The starting design is an 83-residue helical minibinder, modelled against a carboxymuconolactone decarboxylase-like domain-containing protein from Gammaproteobacteria. Its fourth helix lies along the target and makes most of the contacts, with help from the third and first. Every structure and outcome here is a computer prediction, with no experiment behind it.

Target: MQKRIDISGLQTKAIEAMMGLENYVSGSELPATLKELIKLRASMINNCAYCIQMHTPVAQQSGITVQRLMALAAWQESPLFSDVECAVLAMTDEMTLIADQGLPEATYNRCIELLGETATAQCMMQIVTINAWNRIAISTKMEHAS

Starting design: DDFDELEELLERLLRNPSPDDLEEFAAIMRRVFRDHGVSEDMEELFEKELKIARDSDDDDGSRIYSFLHVFGFSFYSLRRREQ

Here is the predicted structure of the unmutated complex.
Amino acid sequence: MQKRIDISGLQTKAIEAMMGLENYVSGSELPATLKELIKLRASMINNCAYCIQMHTPVAQQSGITVQRLMALAAWQESPLFSDVECAVLAMTDEMTLIADQGLPEATYNRCIELLGETATAQCMMQIVTINAWNRIAISTKMEHAS
Amino acid sequence: DDFDELEELLERLLRNPSPDDLEEFAAIMRRVFRDHGVSEDMEELFEKELKIARDSDDDDGSRIYSFLHVFGFSFYSLRRREQ
């Protein structure tokens, strides 16, 4: 089976840039559970198995139950997510699938209403960061241990 | 082997970060970097970010998790390359 290029071995400055994004999102004051929901939902939409496997244990450590992790695939139909979480998950879906409709006004306004400007920006940057990792991992066919 | 040990440590750290496990991860990762000819720039980046993660006083371990995310990716990339 052919493996693709190794960005981390070839492009140290690219990994340094990704570390800059990670340092920003790790420094945000968002609840740990919210950060992990964003990362896992975006990874599910993008079908990034590597990122799902990498982030699942951290999500569990933050207190997300297995039931909520499984329900994340169908969060719109689930009663297990708060109003804040639903607003952020909608933004996650829409920003991940950005070419469909952009970020609709209703979603943006709801996030501002529930979170305020600073936390909404931090959520947006978390979404951007995980999507960047999803693209790198998928495009290079990265595998996680079972 | 070193890859098997690193994977076990990474999984343990992602579930529950601890200073002792972080230092053991770093020691083995340095050996892997040396044995696989990783660039001096990557080694310098690793040490810089390890110091930040080690010195952080985050209650939720966010800095350690970001460090592990980035260098876990490097670990899996190296293992894939050598297989």

On helix 4, the binder's His69, Val70 and Phe73 gather around the target's Trp133, while its Arg80 hydrogen-bonds to the target's backbone. Helix 3 runs past the target's Thr12, Ile15 and Met19, and the binder's Leu14 rests on the target's Met54, Pro57 and Val58. Each mutant is compared with the working design, the best binder so far.

The binder's Leu45, on helix 3, lies against the target's Ile15 and Glu16. Is the Leu45Gln mutant a weaker or stronger partner? Much weaker, the prediction says. Glutamine keeps the contact with Glu16 but loses Ile15, probably because a polar amide is a poor match for that hydrocarbon side chain.

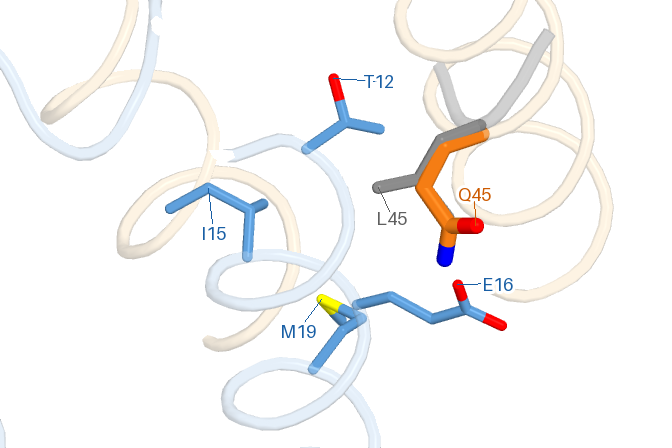
Leu45Gln near the target's Ile15 and Glu16, with the old side chain gray, the new one orange and target residues blue. Only one of the repeated predictions is pictured each time, with dashes for its possible hydrogen bonds; the text follows the consensus of the predictions, so the two can differ.

Imagine changing only Tyr76Gln, removing a helix 4 ring that touches the target's Tyr50, Met54, His144 and Ala145. How would affinity compare? It is predicted to be roughly unchanged. Of those partners glutamine keeps only Tyr50, so the ring's wider reach seems dispensable. Tyrosine stays.

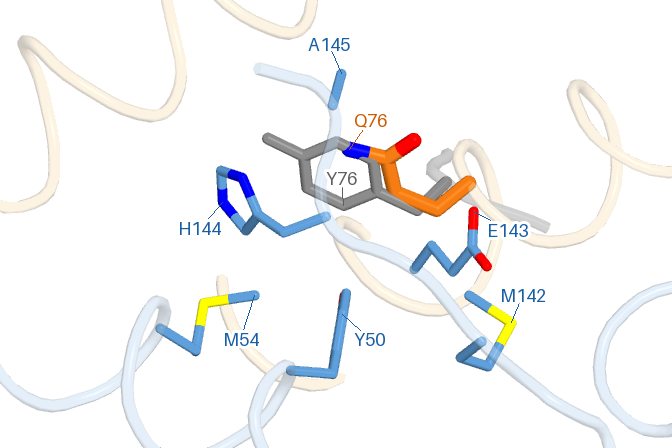
Tyr76Gln with the target's Tyr50, Met54, His144 and Ala145.

At the end of helix 4, the binder's Arg81 forms a salt bridge with the target's Asp6. Is Arg81Pro a gain, a loss or a wash? A predicted loss. Proline only grazes the target's Met1, and the salt bridge is gone. With no backbone NH to donate, it may also unsettle the helix beside the binder's Arg80.

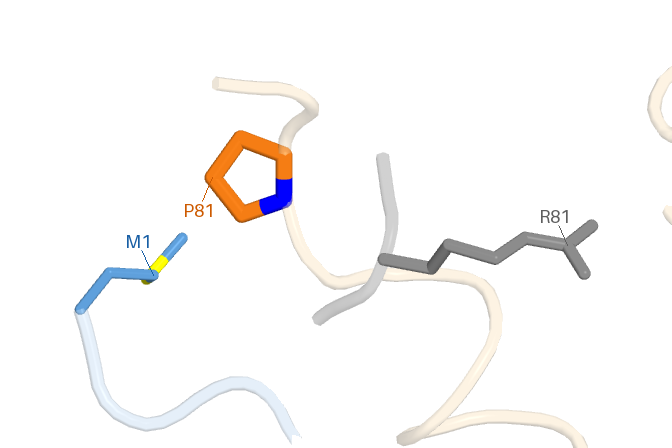
Arg81Pro near the target's Met1, with the old binder superimposed on the new pose.

What is the verdict on Glu49Lys, on helix 3, where glutamate leans on the target's Met19 and hydrogen-bonds to its Asn23? Strongly detrimental, by the computation. Lysine makes both of those contacts too, so they do not explain the drop. The reversal of charge may be responsible.

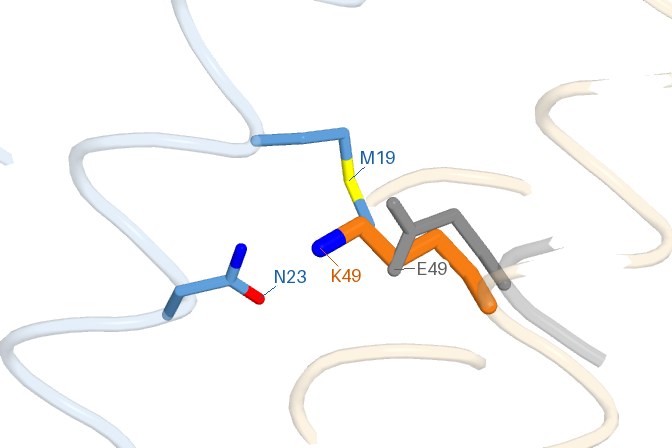
Glu49Lys beside the target's Met19 and Asn23.

The binder's Ser74, on helix 4, just brushes the target's Ser8. Does Ser74Asn make a weaker or stronger partner? Apparently neither, in the model. Asparagine hydrogen-bonds to the backbone of Ser8, but the binder's Glu49 and Arg80 each lose a hydrogen bond, so the changes may cancel. Serine stays.

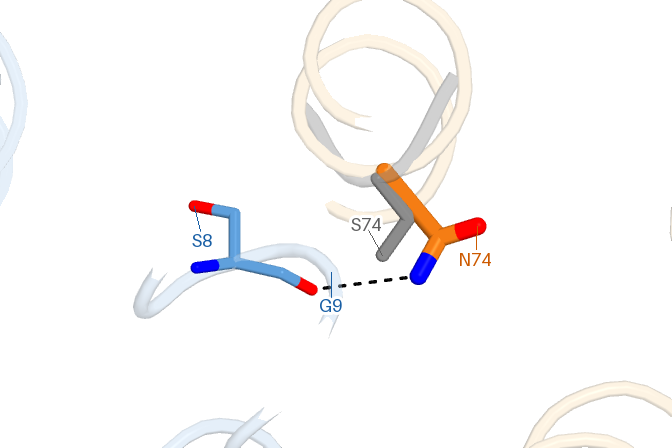
Ser74Asn next to the target's Ser8 and Gly9.

Suppose the only difference is Ser66Lys, replacing a helix 4 serine that hydrogen-bonds to both the side chain and backbone of the target's Glu22. Where does affinity go? Lower, as predicted. Lysine spreads across the target's Met19, Glu22, Asn23 and Ser26 and bonds to Asn23, while the binder's Glu49 loses its own bond to that residue. The long side chain probably crowds a close approach between helices.

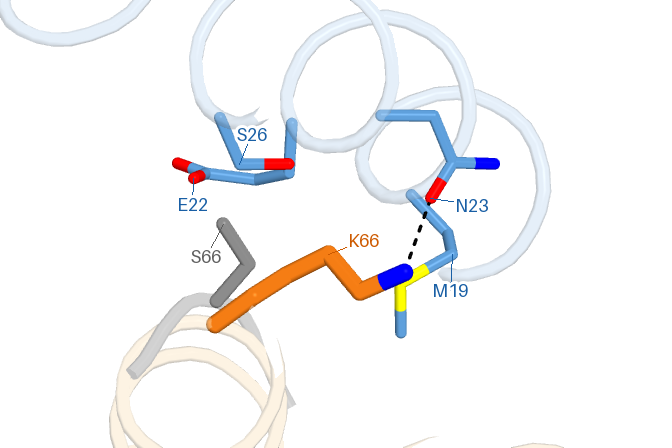
Ser66Lys among the target's Met19, Glu22, Asn23 and Ser26.

And Ser66Ala, replacing the same serine bonded to the target's Glu22: gain, loss or wash? A computed gain. Alanine simply rests against Glu22, while the binder's His69 and Ser74 pick up hydrogen bonds to the target's His55 and Ser8. A small side chain that favors a helix seems worth more here than serine's hydroxyl. Ser66Ala joins the working design.

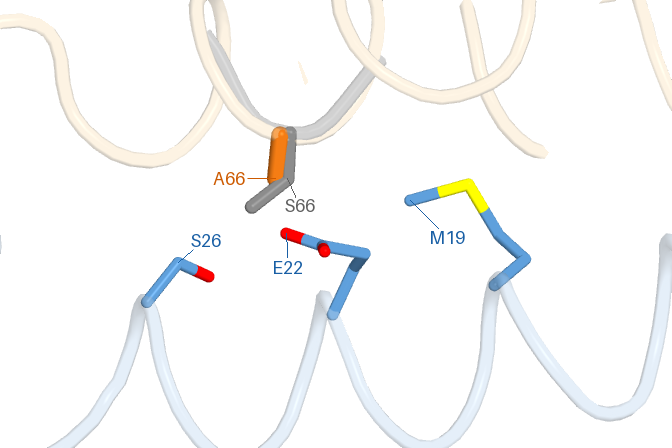
Ser66Ala with the target's Met19, Glu22 and Ser26.

The binder's Phe75 is on helix 4 but has no consistent contact with the target. How should we judge Phe75Leu? It is predicted to be detrimental. Leucine makes no lasting contact either, so the effect is presumably indirect. Perhaps the larger ring supports the binder's own fold.

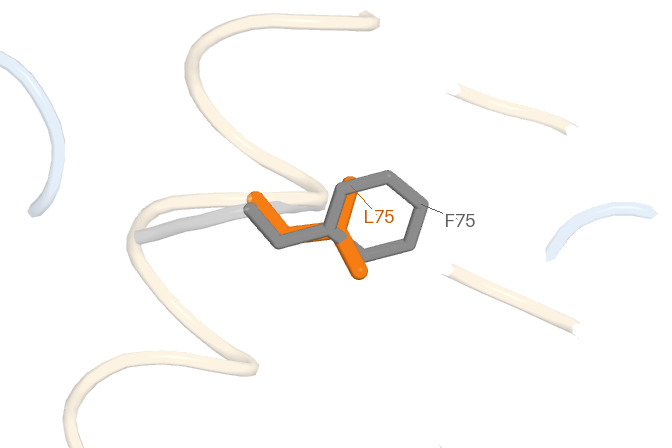
Phe75Leu, with no target residue near enough to draw.

Back to the binder's Glu49, against the target's Met19 and Asn23: is Glu49Met a weaker or stronger partner? Far weaker, the model suggests, and it cannot place this mutant on the target with confidence. Since both a positive and a neutral replacement fare badly, the carboxylate itself may be what matters.

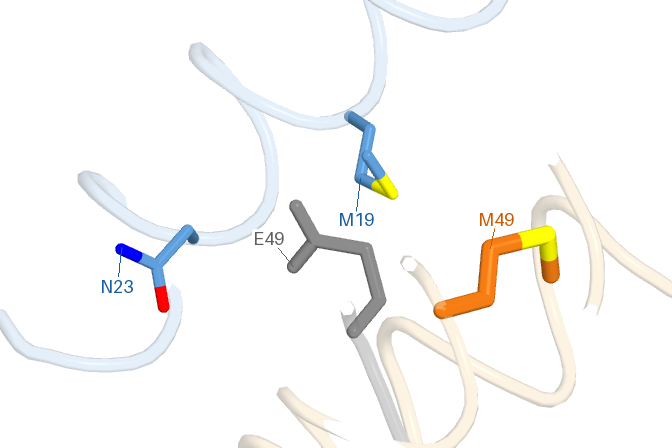
Glu49Met with the target's Met19 and Asn23.

Picture the working design with just His69Trp, where histidine hydrogen-bonds to the target's Glu22 and His55 and touches its Trp133. How does affinity compare? It is expected to be much the same. Tryptophan keeps the bond to Glu22, drops the one to His55, and extends to the target's Tyr50, Cys51 and Met54. The site appears to have room for a larger ring without rewarding it, and histidine stays.

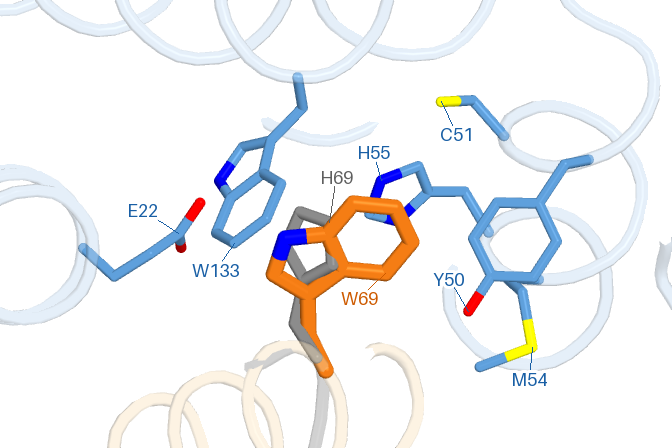
His69Trp amid the target's Glu22, Tyr50, Cys51, Met54, His55 and Trp133.

The binder's Tyr76 now lies against the target's Tyr50 and Ala145. Does Tyr76His gain, lose or break even? It gains, according to the prediction. Histidine sits against the target's Tyr50 and His144 and adds a hydrogen bond to Tyr50. A compact ring that can both pack and bond may offer what neither tyrosine nor glutamine does. Tyr76His is carried forward.

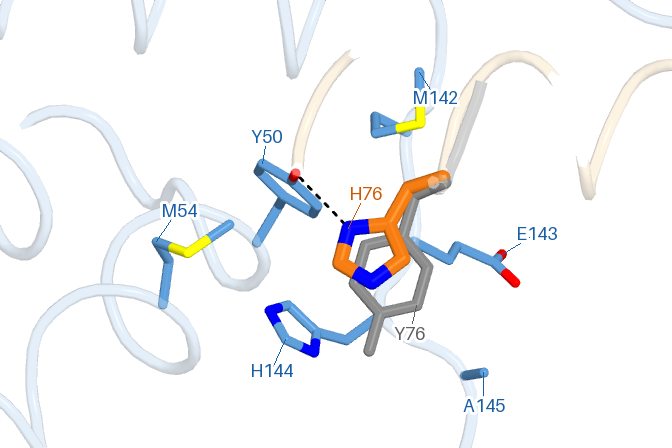
Tyr76His with the target's Tyr50, His144 and Ala145.

What about Arg81Gln, where arginine pairs with the target's Asp6 and bonds through its backbone to the target's Lys3? The computed verdict is neutral. Glutamine still touches Asp6 and hydrogen-bonds to the backbone of the target's Arg4. The salt bridge thus looks replaceable, which suggests that proline's trouble went beyond losing a charge. Arginine stays.

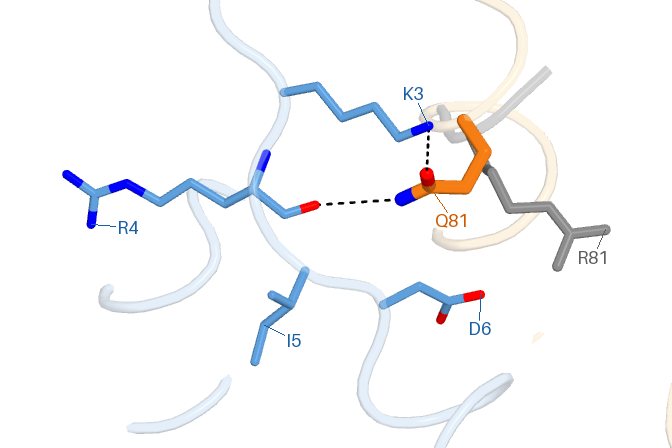
Arg81Gln beside the target's Lys3, Arg4, Ile5 and Asp6.

On helix 3, the binder's Asp41 touches the target's Thr12. Would Asp41Arg bind more weakly or more strongly? Neither, it appears from the model. Arginine keeps Thr12 and forms a salt bridge with the target's Glu16, but the binder's Ala66 and His69 pack less against the target's Glu22, perhaps offsetting it. Aspartate stays.

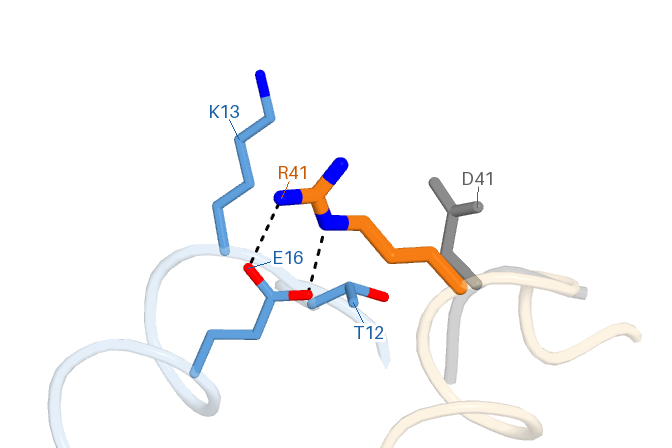
Asp41Arg near the target's Thr12, Lys13 and Glu16.

Consider a mutant differing only by Phe71Lys, at a helix 4 position that scarcely reaches the target's Met19. What becomes of affinity? It is predicted to fall sharply, and no reliable bound arrangement emerges. The phenylalanine may belong mainly to the binder's core, where a charge would be costly to bury.

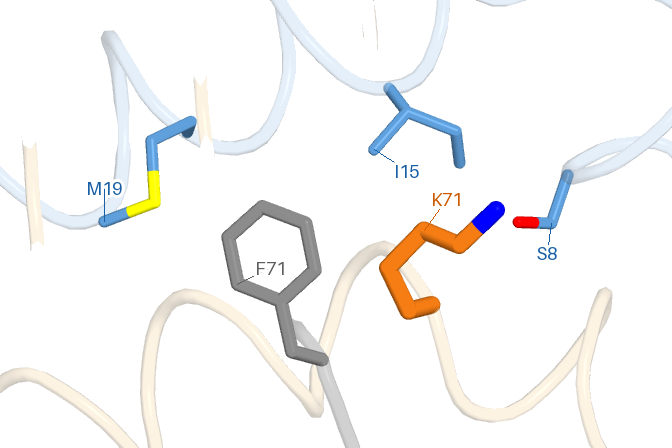
Phe71Lys near the target's Ser8, Ile15 and Met19, with the mutant superimposed on the earlier design's pose.

In the working design, Ser74 hydrogen-bonds to the target's Ser8. Is Ser74Val a gain, a loss or a wash? A modelled gain. Valine trades the bond for packing against Ser8, which the binder's Met42 now touches as well. A small nonpolar group seems to fill this spot better than serine or asparagine. Ser74Val enters the working design.

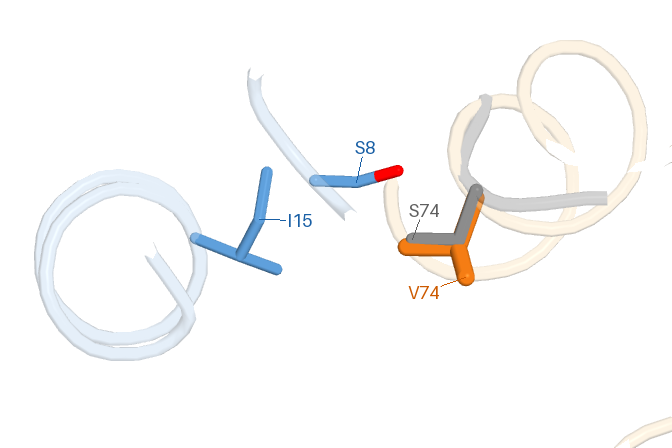
Ser74Val with the target's Ser8 and Ile15.

With that valine in place, what is the verdict on Asp41Arg, again replacing the aspartate that touches the target's Thr12? Severely detrimental, as computed, with no dependable placement on the target. The mutation was neutral before, so its effect may depend on the residue at binder position 74, though there are no trustworthy contacts to show how. Aspartate stays.

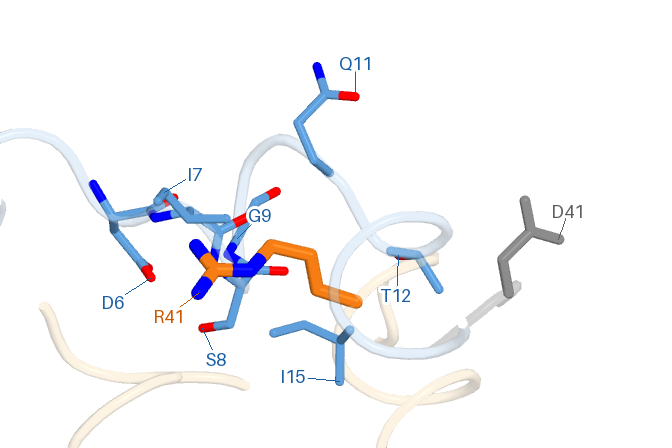
Asp41Arg near the target's Ser8, Thr12 and Ile15, with the mutant overlaid on the earlier design's pose.

The best design overall is therefore Ser66Ala/Ser74Val/Tyr76His, with all three mutations on helix 4. It is predicted to be a far better binder than the start, and its interface is modelled with confidence.

Final design: DDFDELEELLERLLRNPSPDDLEEFAAIMRRVFRDHGVSEDMEELFEKELKIARDSDDDDGSRIYAFLHVFGFVFHSLRRREQ

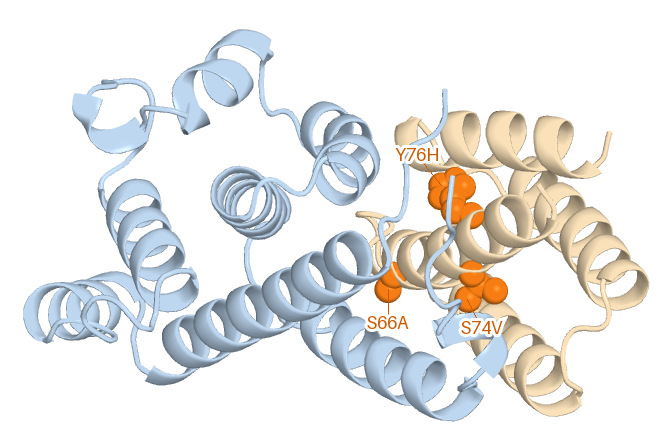
The final complex, with the target pale blue, the binder pale orange and the side chains that differ from the start as orange spheres.

So what does this target want from a binder? The predictions favor a helix carrying alanine at position 66 against the target's Glu22, a hydrogen-bonding ring at 69, a small nonpolar valine at 74 against the target's Ser8, and histidine at 76 to pair with the target's Tyr50. On the neighboring helix they favor hydrophobic leucine at 45, over the target's Ile15, and glutamate at 49, by its Met19 and Asn23. The binder's Leu14, Val70, Phe73 and Arg80 also carry the modelled interface, though no mutant tests them.

The predictions disfavor a long lysine at 66, proline at 81, and arginine at 41 once valine occupies 74. They also favor keeping the binder's Phe71 and Phe75, little as these touch the target. Extra contacts alone bring no dependable predicted gain here, and the mutations that help all put a compact side chain where it appears to fit.